The target is a DUF6894 domain-containing protein from Sphingomonas, possibly just one domain of it: MPAYSFHLCTLDTSRPIKNDHHEFPDVGAALAEAARIGRGMIRQRVRRKPCELRARLDVRDEGDAPVARILLAELARQMS

The starting binder is an antibody Fv: VH: EVQLVESGGGLVQPGGSLRLSCAASGFTYNIPNMHWVRQAPGKGLEWVAYILALFEYTYYADSVKGRFTISADTSKNTAYLQMNSLRAEDTAVYYCARLKVIDFIIFLIIVYWGQGTLVTVSS VL: DIQMTQSPSSLSASVGDRVTITCRASQSISRALAWYQQKPGKAPKLLIYSTDKLQSGVPSRFSGSRSGTDFTLTISSLQPEDFATYYCQQHYNNLYTFGQGTKVEIK

The predicted pose of the binder on its target:
């Protein structure tokens, strides 16, 4: 099964959400999980800061190439 | 249905300036994240610049860095390329182009292209 | 920066021929390689992305493959509408580098 990783990125920083690549049936399943993670970040209201909405959630393949991005500000706009 | 329309091309002298516009319409995703790609007459494609409009994150090819500035106006769903200190080698058709977007997901693949606008830098 | 080197720069072929175009990346780009077709006076059209994924509406005679940093576009049986210039393009980083192009001509 193909594996993907998730990274929270700003202009000059990137951090993994989980430390390892995770197996999914296909890229669509990985994107669904990325969307779930992104919505969780937006719905979590413990400490909401403008800089956190200026982040993107990257889905990367096993070679660390980004295959898709979720802009958290755009996802938050669509949720409201 | 979806359209990207470039404007602002023309004839300009070396050292001059020109501002290109790229208006997007018909997209369900109305944030003007945009690429500029140019093609000199009889030559290949050269990527120029990219903007993530909501964040104003910008990226430039080395050949234009410091001379070109990409920007966007989200209220008009429009991106701009300000070109300063123009040189003869900047003569090209300039395309605006957009990545594939499904809902809130941006794929790292250029799919949508405008018709191009010609910039001629000549004495 | 990532350089993309295409070969050949041009080729002549007949309808029905198998055509192969190669593109080499100057460093590893994983599978992040796209192929575009461009006809005179028109904007480029995406054919293949992520090495071997066909874009919607693209005929199955187009295919892509990879061996390390060497990528290949194959047209299994050339059709009259396939005479065009073809470009590879990396989508591994934020710089989106194109190859210099391959012109496919009739005959």
């Amino acid at each position: 099964m193909p594996a993907y990783s998730f990274h929270l990125c700003t202009l000059d920083t990137s951090r993994p959400i989980k430390n390892d690549h995770h197996e999914f049936p296909d890229v669509g399943a990985a994107l669904a999980e990325a969307a779930r993670i992104g919505r969780g970040m937006i719905r979590q209201r413990v400490r909401r800061k403008p800089c956190e909405l200026r982040a993107r959630l990257d889905v990367r393949d096993e070679g660390d190439a980004p295959v898709a991005r979720i802009l958290l500000a755009e996802l938050a706009r669509q949720m409201s | 249905e979806v359209q990207l329309v470039e404007s602002g091309g023309g004839l300009v002298q070396p050292g001059g300036s020109l501002r290109l516009s790229c208006a997007a319409s018909g997209f369900t995703y109305n944030i003007p994240n945009m690429h500029w790609v140019r093609q000199a007459p009889g030559k290949g494609l050269e990527w120029v610049a990219y903007i993530l409009a909501l964040f104003e994150y910008t990226y430039y090819a080395d050949s234009v860095k410091g001379r070109f500035t990409i920007s966007a106006d989200t209220s008009k769903n429009t991106a701009y390329l300000q070109m300063n200190s123009l040189r003869a080698e900047d003569t090209a058709v300039y395309y605006c182009a957009r990545l594939k977007v499904i809902d809130f997901i941006i794929f790292l693949i250029i799919v949508y292209w405008g018709q191009g606008t010609l910039v001629t830098v000549s004495s | 920066d990532i350089q993309m080197t295409q070969s050949p720069s041009s080729l002549s072929a007949s309808v029905g021929d198998r055509v192969t175009i190669t593109c080499r990346a100057s460093q590893s780009i994983s599978r992040a390689l796209a192929w575009y077709q461009q006809k005179p006076g028109k904007a480029p059209k995406l054919l293949i992305y992520s090495t071997d994924k066909l874009q919607s509406g693209v005929p199955s005679r187009f295919s892509g493959s990879r061996s390390g940093t060497d990528f290949t576009l194959t047209i299994s049986s050339l059709q009259p509408e396939d005479f065009a210039t073809y470009y590879c393009q990396q989508h591994y980083n934020n710089l989106y580098t194109f190859g210099q192009g391959t012109k496919v001509e009739i005959k």

The site centres on the target's strand from Val67 to Leu71, flanked by helix residues such as Leu31, Ala35 and Glu74. CDR-H3 lies along this strand, CDR-H2 reaches Leu11 and Arg54, and the light chain meets the loop from Asp61 to Ala65.

Binder residues are marked HC or LC for heavy or light chain, unmarked residues are the target's, and numbering is sequential along each chain. Every structure, gain, loss and tie here is a computational estimate, not a measurement. Each design is compared with the reference, the best design so far.

## Design 1: Two tryptophans

HC Phe104 sits among Ala35, Arg39, Ile70, Leu75 and Gln78, while HC Phe107 touches Leu31 and Ala68. What does HC F104W + F107W do?

Prediction: Predicted binding is far weaker, and no reliable pose emerges. The larger rings may not fit, though neither can be blamed individually.

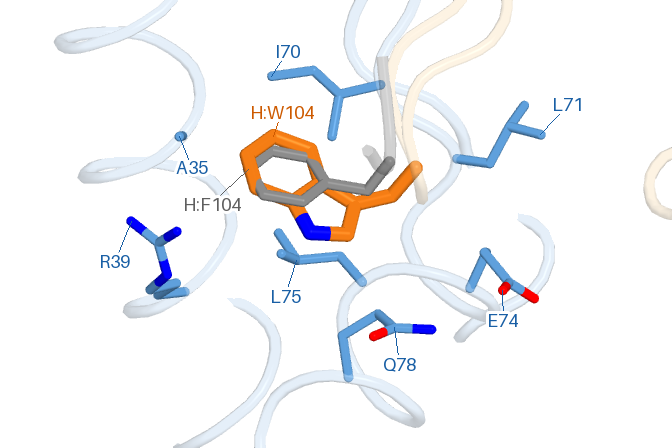
HC F104W, with the old side chain gray, the new one orange, and target residues including Ala35, Ile70 and Leu75 blue. In every panel, a dashed line is a polar contact in that particular model; the description keeps to bonds found in a majority of the models.

## Design 2: Proline in CDR-L1

LC Ala32 only grazes Ala65. How does LC A32P fare?

Prediction: It comes out far behind, with its placement uncertain. So slight a contact explains little, but proline may distort the binder's loop.

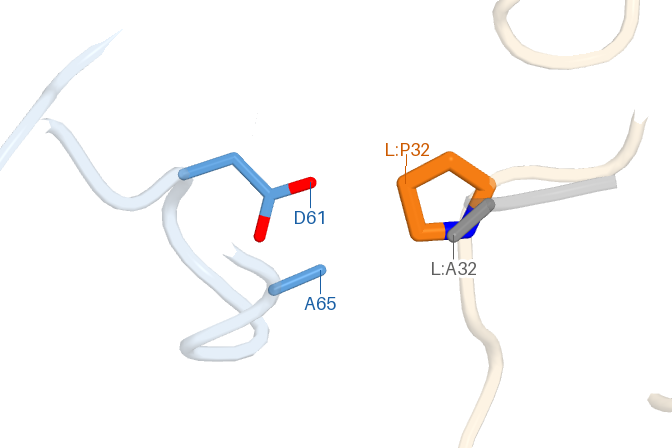
LC A32P, laid onto the reference pose, near Asp61 and Ala65.

## Design 3: Aspartate at HC 107

HC Phe107 rests against Leu31 and Ala68. What happens with HC F107D?

Prediction: This is a much poorer predicted binder, without a dependable pose. A carboxylate probably cannot replace a ring on this nonpolar patch.

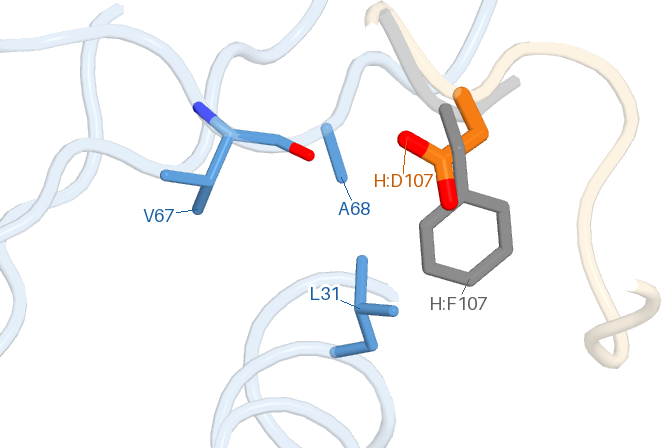
HC F107D beside Leu31, Val67 and Ala68.

## Design 4: Valine in CDR-L1

LC Ser30 hydrogen-bonds to Asp61 and touches Gly63. What follows from LC S30V?

Prediction: Predicted binding is much weaker, and the pose is unresolved. Valine has no hydroxyl to offer Asp61, which may be why.

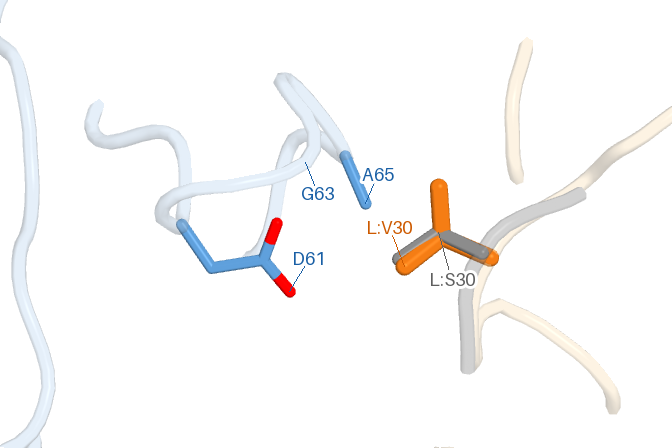
LC S30V near Asp61, Gly63 and Ala65.

## Design 5: A mutation in each chain

HC Tyr57 contacts Thr10 and Leu11 and hydrogen-bonds to the backbones of Leu11 and Arg54. LC Ser30 bonds to Asp61. What about HC Y57M + LC S30Y?

Prediction: The pair comes out behind. HC Met57 touches Arg56 instead, and LC Tyr30 keeps only Gly63. Lost hydrogen bonds at either position could be responsible.

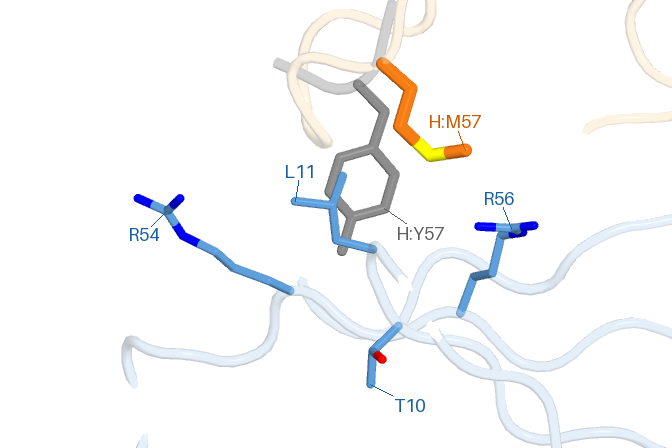
HC Y57M among Thr10, Leu11, Arg54 and Arg56.

## Design 6: Aspartate at HC 108

HC Leu108 lies along Pro66, Val67, Ala68 and Arg69. How does HC L108D compare?

Prediction: Predicted binding is about the same, so the reference stays. HC Asp108 keeps Pro66 and forms a salt bridge with Arg69, plausibly offsetting the lost packing.

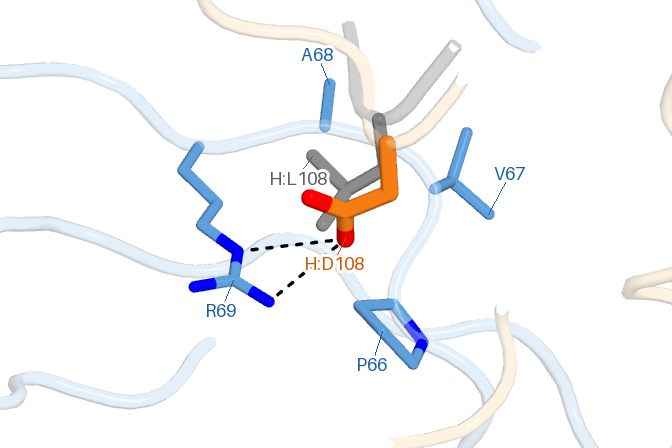
HC L108D along Pro66 to Arg69.

## Design 7: Lysine at HC 104

HC Phe104 has the nonpolar Ala35, Ile70 and Leu75 among its neighbours. What does HC F104K do?

Prediction: It is a poorer predicted binder. HC Lys104 touches only Glu74 and Gln78, probably leaving the hydrophobic pocket unfilled.

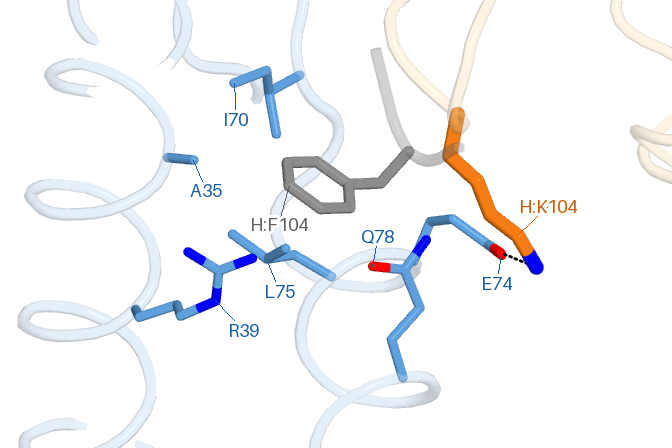
HC F104K with Ala35, Ile70, Glu74, Leu75 and Gln78.

## Design 8: Both third loops

HC Leu108 spans Pro66 to Arg69, and LC Tyr92 leans on Ala65. How does HC L108D + LC Y92F fare?

Prediction: It falls far behind and has no trustworthy pose. Since HC L108D alone is neutral, the cause appears to be LC Y92F or the combination.

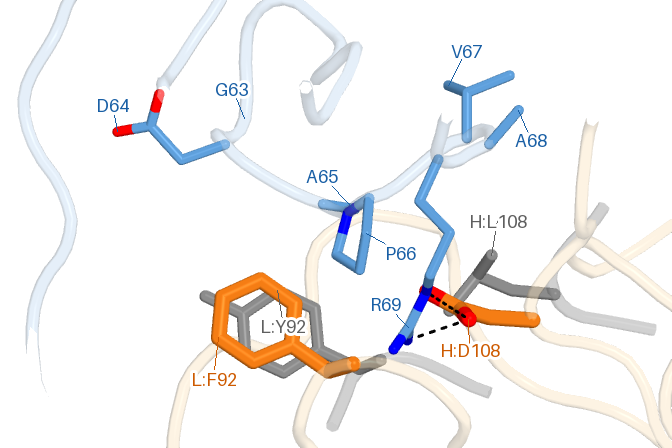
HC L108D + LC Y92F along Gly63 to Arg69.

## Design 9: Glutamate in CDR-H2

HC Tyr59 just brushes Arg56. What comes of HC Y59E?

Prediction: Predicted binding is weaker. HC Glu59 finds no lasting partner, and HC Tyr57 loses its Thr10 contact and its bond to Arg54. The original ring may help position that neighbour.

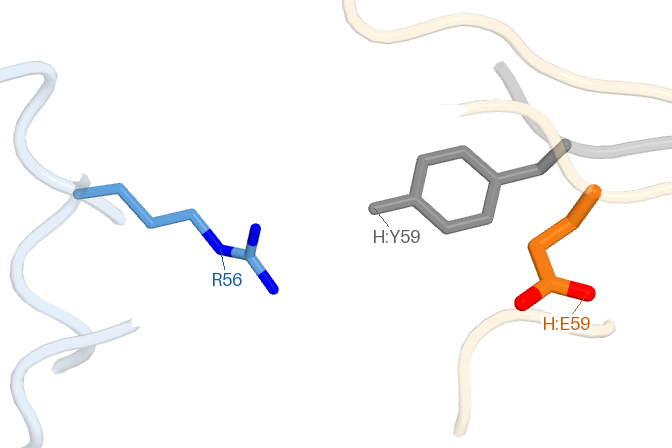
HC Y59E near Arg56.

## Design 10: Aspartate in CDR-H1

HC Asn33 makes only glancing contact with Leu71. What does HC N33D change?

Prediction: It comes out ahead and becomes the reference. HC Asp33 has no consistent target contact, but HC Tyr29 reaches Leu71, and HC Phe104 gains a backbone hydrogen bond with Leu71 while trading Gln78 for Glu74. The benefit looks indirect, perhaps a shift in how the loops sit.

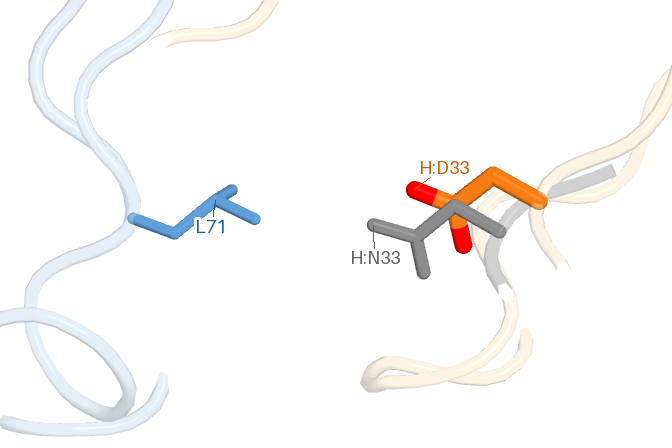
HC N33D near Leu71.

## Design 11: Phenylalanine and arginine

HC Tyr29 now touches Leu71 and Glu74, and HC Ile105 touches Ile70. How does HC Y29F + I105R compare?

Prediction: The result is a poorer predicted binder. HC Phe29 keeps both contacts, HC Arg105 moves to Leu31, and HC Phe107 loses Ala68. Charge on a nonpolar patch is a plausible cause, though neither mutation is tested alone.

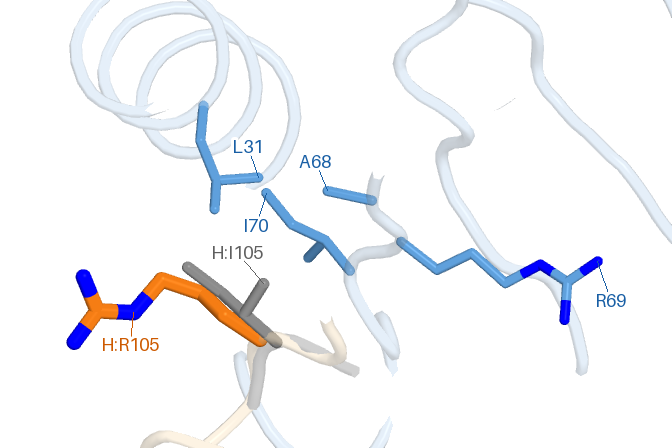
HC I105R with Leu31, Ala68, Arg69 and Ile70.

## Design 12: Phenylalanine and methionine

HC Pro32 has no persistent target contact, while HC Leu108 now meets Pro66 and Arg69. What about HC P32F + L108M?

Prediction: Predicted binding is stronger, and both mutations carry forward. HC Met108 adds Val67. HC Phe32 does not engage the target, but its neighbour HC Ile31 gains Leu71 and Glu74. Better strand coverage, a reshaped CDR-H1 or both could contribute.

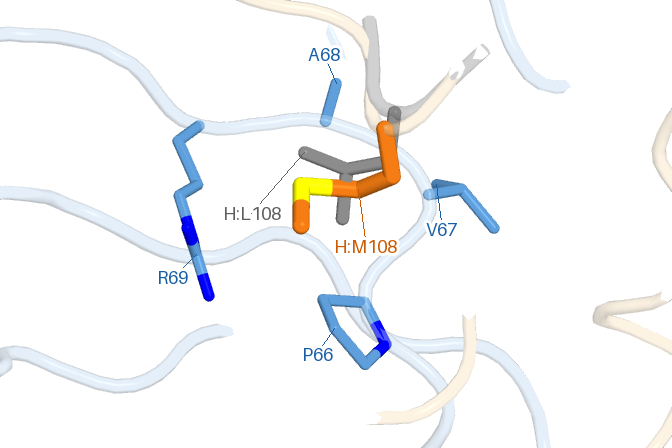
HC L108M along Pro66 to Arg69.

## Design 13: Methionine at HC 105

In this reference, HC Ile105 rests on Leu31. What does HC I105M do?

Prediction: It comes out behind. HC Met105 touches both Leu31 and Ile70, while HC Tyr57 loses Thr10. These contacts do not clearly explain the result.

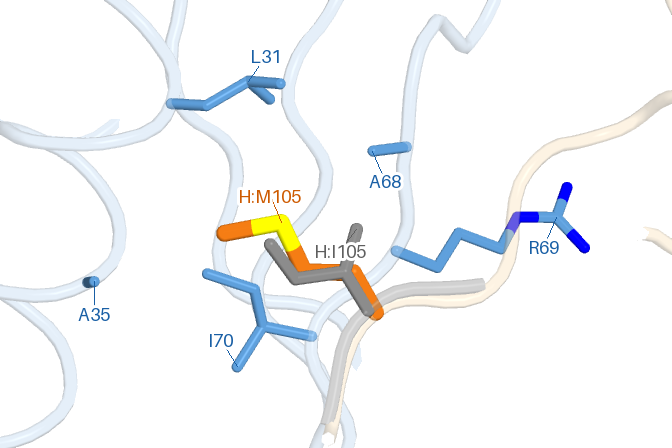
HC I105M near Leu31, Ala35 and Ile70.

## Design 14: Isoleucine and lysine

HC Leu54 contacts Ala73, and LC Tyr92 contacts Ala65. How does HC L54I + LC Y92K fare?

Prediction: It roughly ties with the reference, and neither mutation is kept. HC Ile54 only skims Leu71 and Ala73. LC Lys92 still meets Ala65, suggesting that this contact needs no ring.

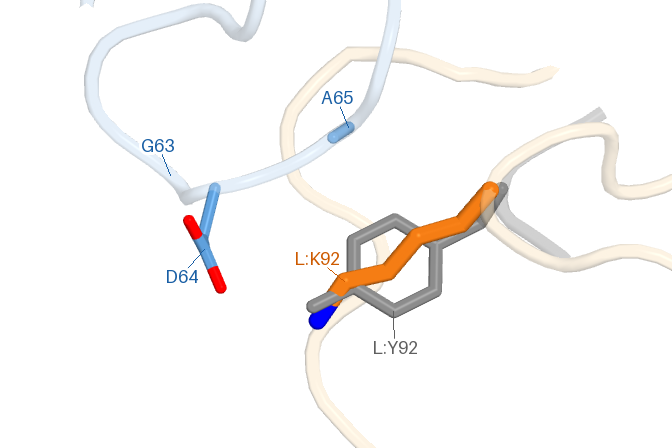
LC Y92K beside Gly63, Asp64 and Ala65.

## Design 15: Phenylalanine at HC 106

HC Ile106 pairs its backbone with that of Arg69 and sits against Leu71. What follows from HC I106F?

Prediction: Predicted binding is weaker. HC Phe106 keeps both interactions, but HC Ile31 loses Leu71 and Glu74, and HC Phe104 loses its backbone bond to Leu71. The ring may crowd its neighbours.

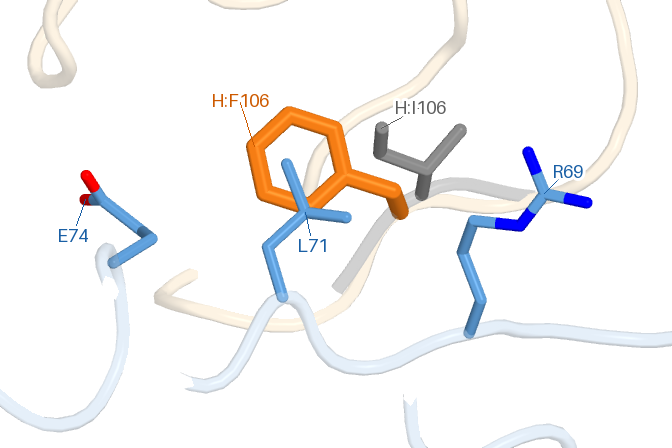
HC I106F with Arg69, Leu71 and Glu74.

## Design 16: Leucine in CDR-H2

HC Phe55 lies against Arg54 and Ala73. What happens with HC F55L?

Prediction: This is a better predicted binder and the new reference. HC Leu55 gives up Ala73 but stays on Arg54, adding a hydrogen bond to it through its backbone. HC Leu54 also gains Glu74. The smaller side chain may let the loop settle closer.

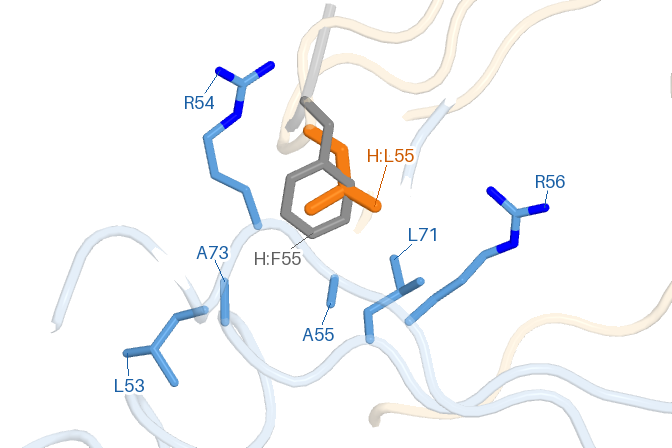
HC F55L near Arg54, Ala55, Leu71 and Ala73.

## Design 17: HC 104 in a new setting

HC Phe104 now touches Ala35, Ile70, Glu74 and Leu75 and bonds to the Leu71 backbone. What does HC F104K do here?

Prediction: It comes out behind. HC Lys104 touches Gln78 and forms a salt bridge with Glu74, which apparently cannot repay the lost pocket contacts and backbone bond.

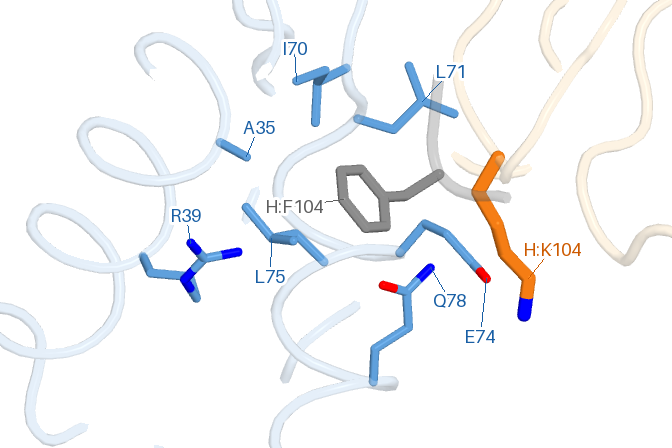
HC F104K with Ala35, Ile70, Leu71, Glu74 and Leu75.

## What this target wants

The best design carries HC P32F + N33D + F55L + L108M, and its predicted binding is far stronger than that of the starting antibody: VH: EVQLVESGGGLVQPGGSLRLSCAASGFTYNIFDMHWVRQAPGKGLEWVAYILALLEYTYYADSVKGRFTISADTSKNTAYLQMNSLRAEDTAVYYCARLKVIDFIIFMIIVYWGQGTLVTVSS VL: DIQMTQSPSSLSASVGDRVTITCRASQSISRALAWYQQKPGKAPKLLIYSTDKLQSGVPSRFSGSRSGTDFTLTISSLQPEDFATYYCQQHYNNLYTFGQGTKVEIK

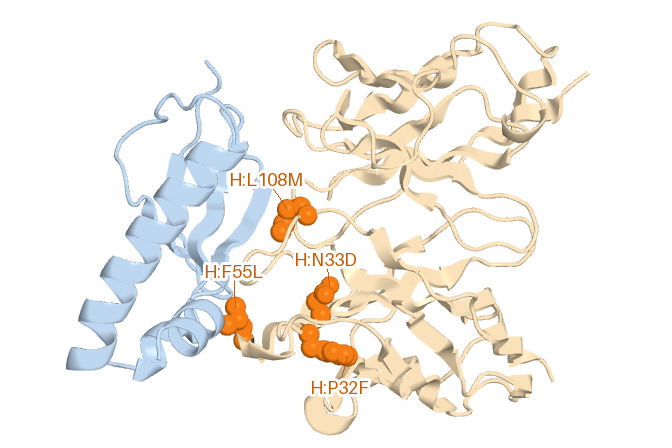
The final complex, with the target pale blue, the binder pale orange and the mutated side chains as orange spheres.

The predictions favor a hydrophobic CDR-H3 whose backbone pairs with the target's strand at Arg69 and Leu71. Phenylalanine suits HC 104, against Ala35, Ile70 and Leu75, and HC 107, against Leu31 and Ala68. Isoleucine is preferred to the replacements tried at HC 105 and 106. HC 108 is more tolerant: aspartate alone is neutral beside Arg69, and methionine is part of a favored pair.

Around this core, they favor keeping the hydrogen bonds from HC Tyr57 to the Leu11 and Arg54 backbones and from LC Ser30 to Asp61, along with leucine at HC 55 and tyrosine at HC 59. Aspartate at HC 33 shows that a residue can help without a steady contact of its own.

The changes to avoid are charge at HC 104 or 107, tryptophan at both together, a ring at HC 106 and proline at LC 32. A new salt bridge or an extra contact is not enough on its own to improve predicted binding.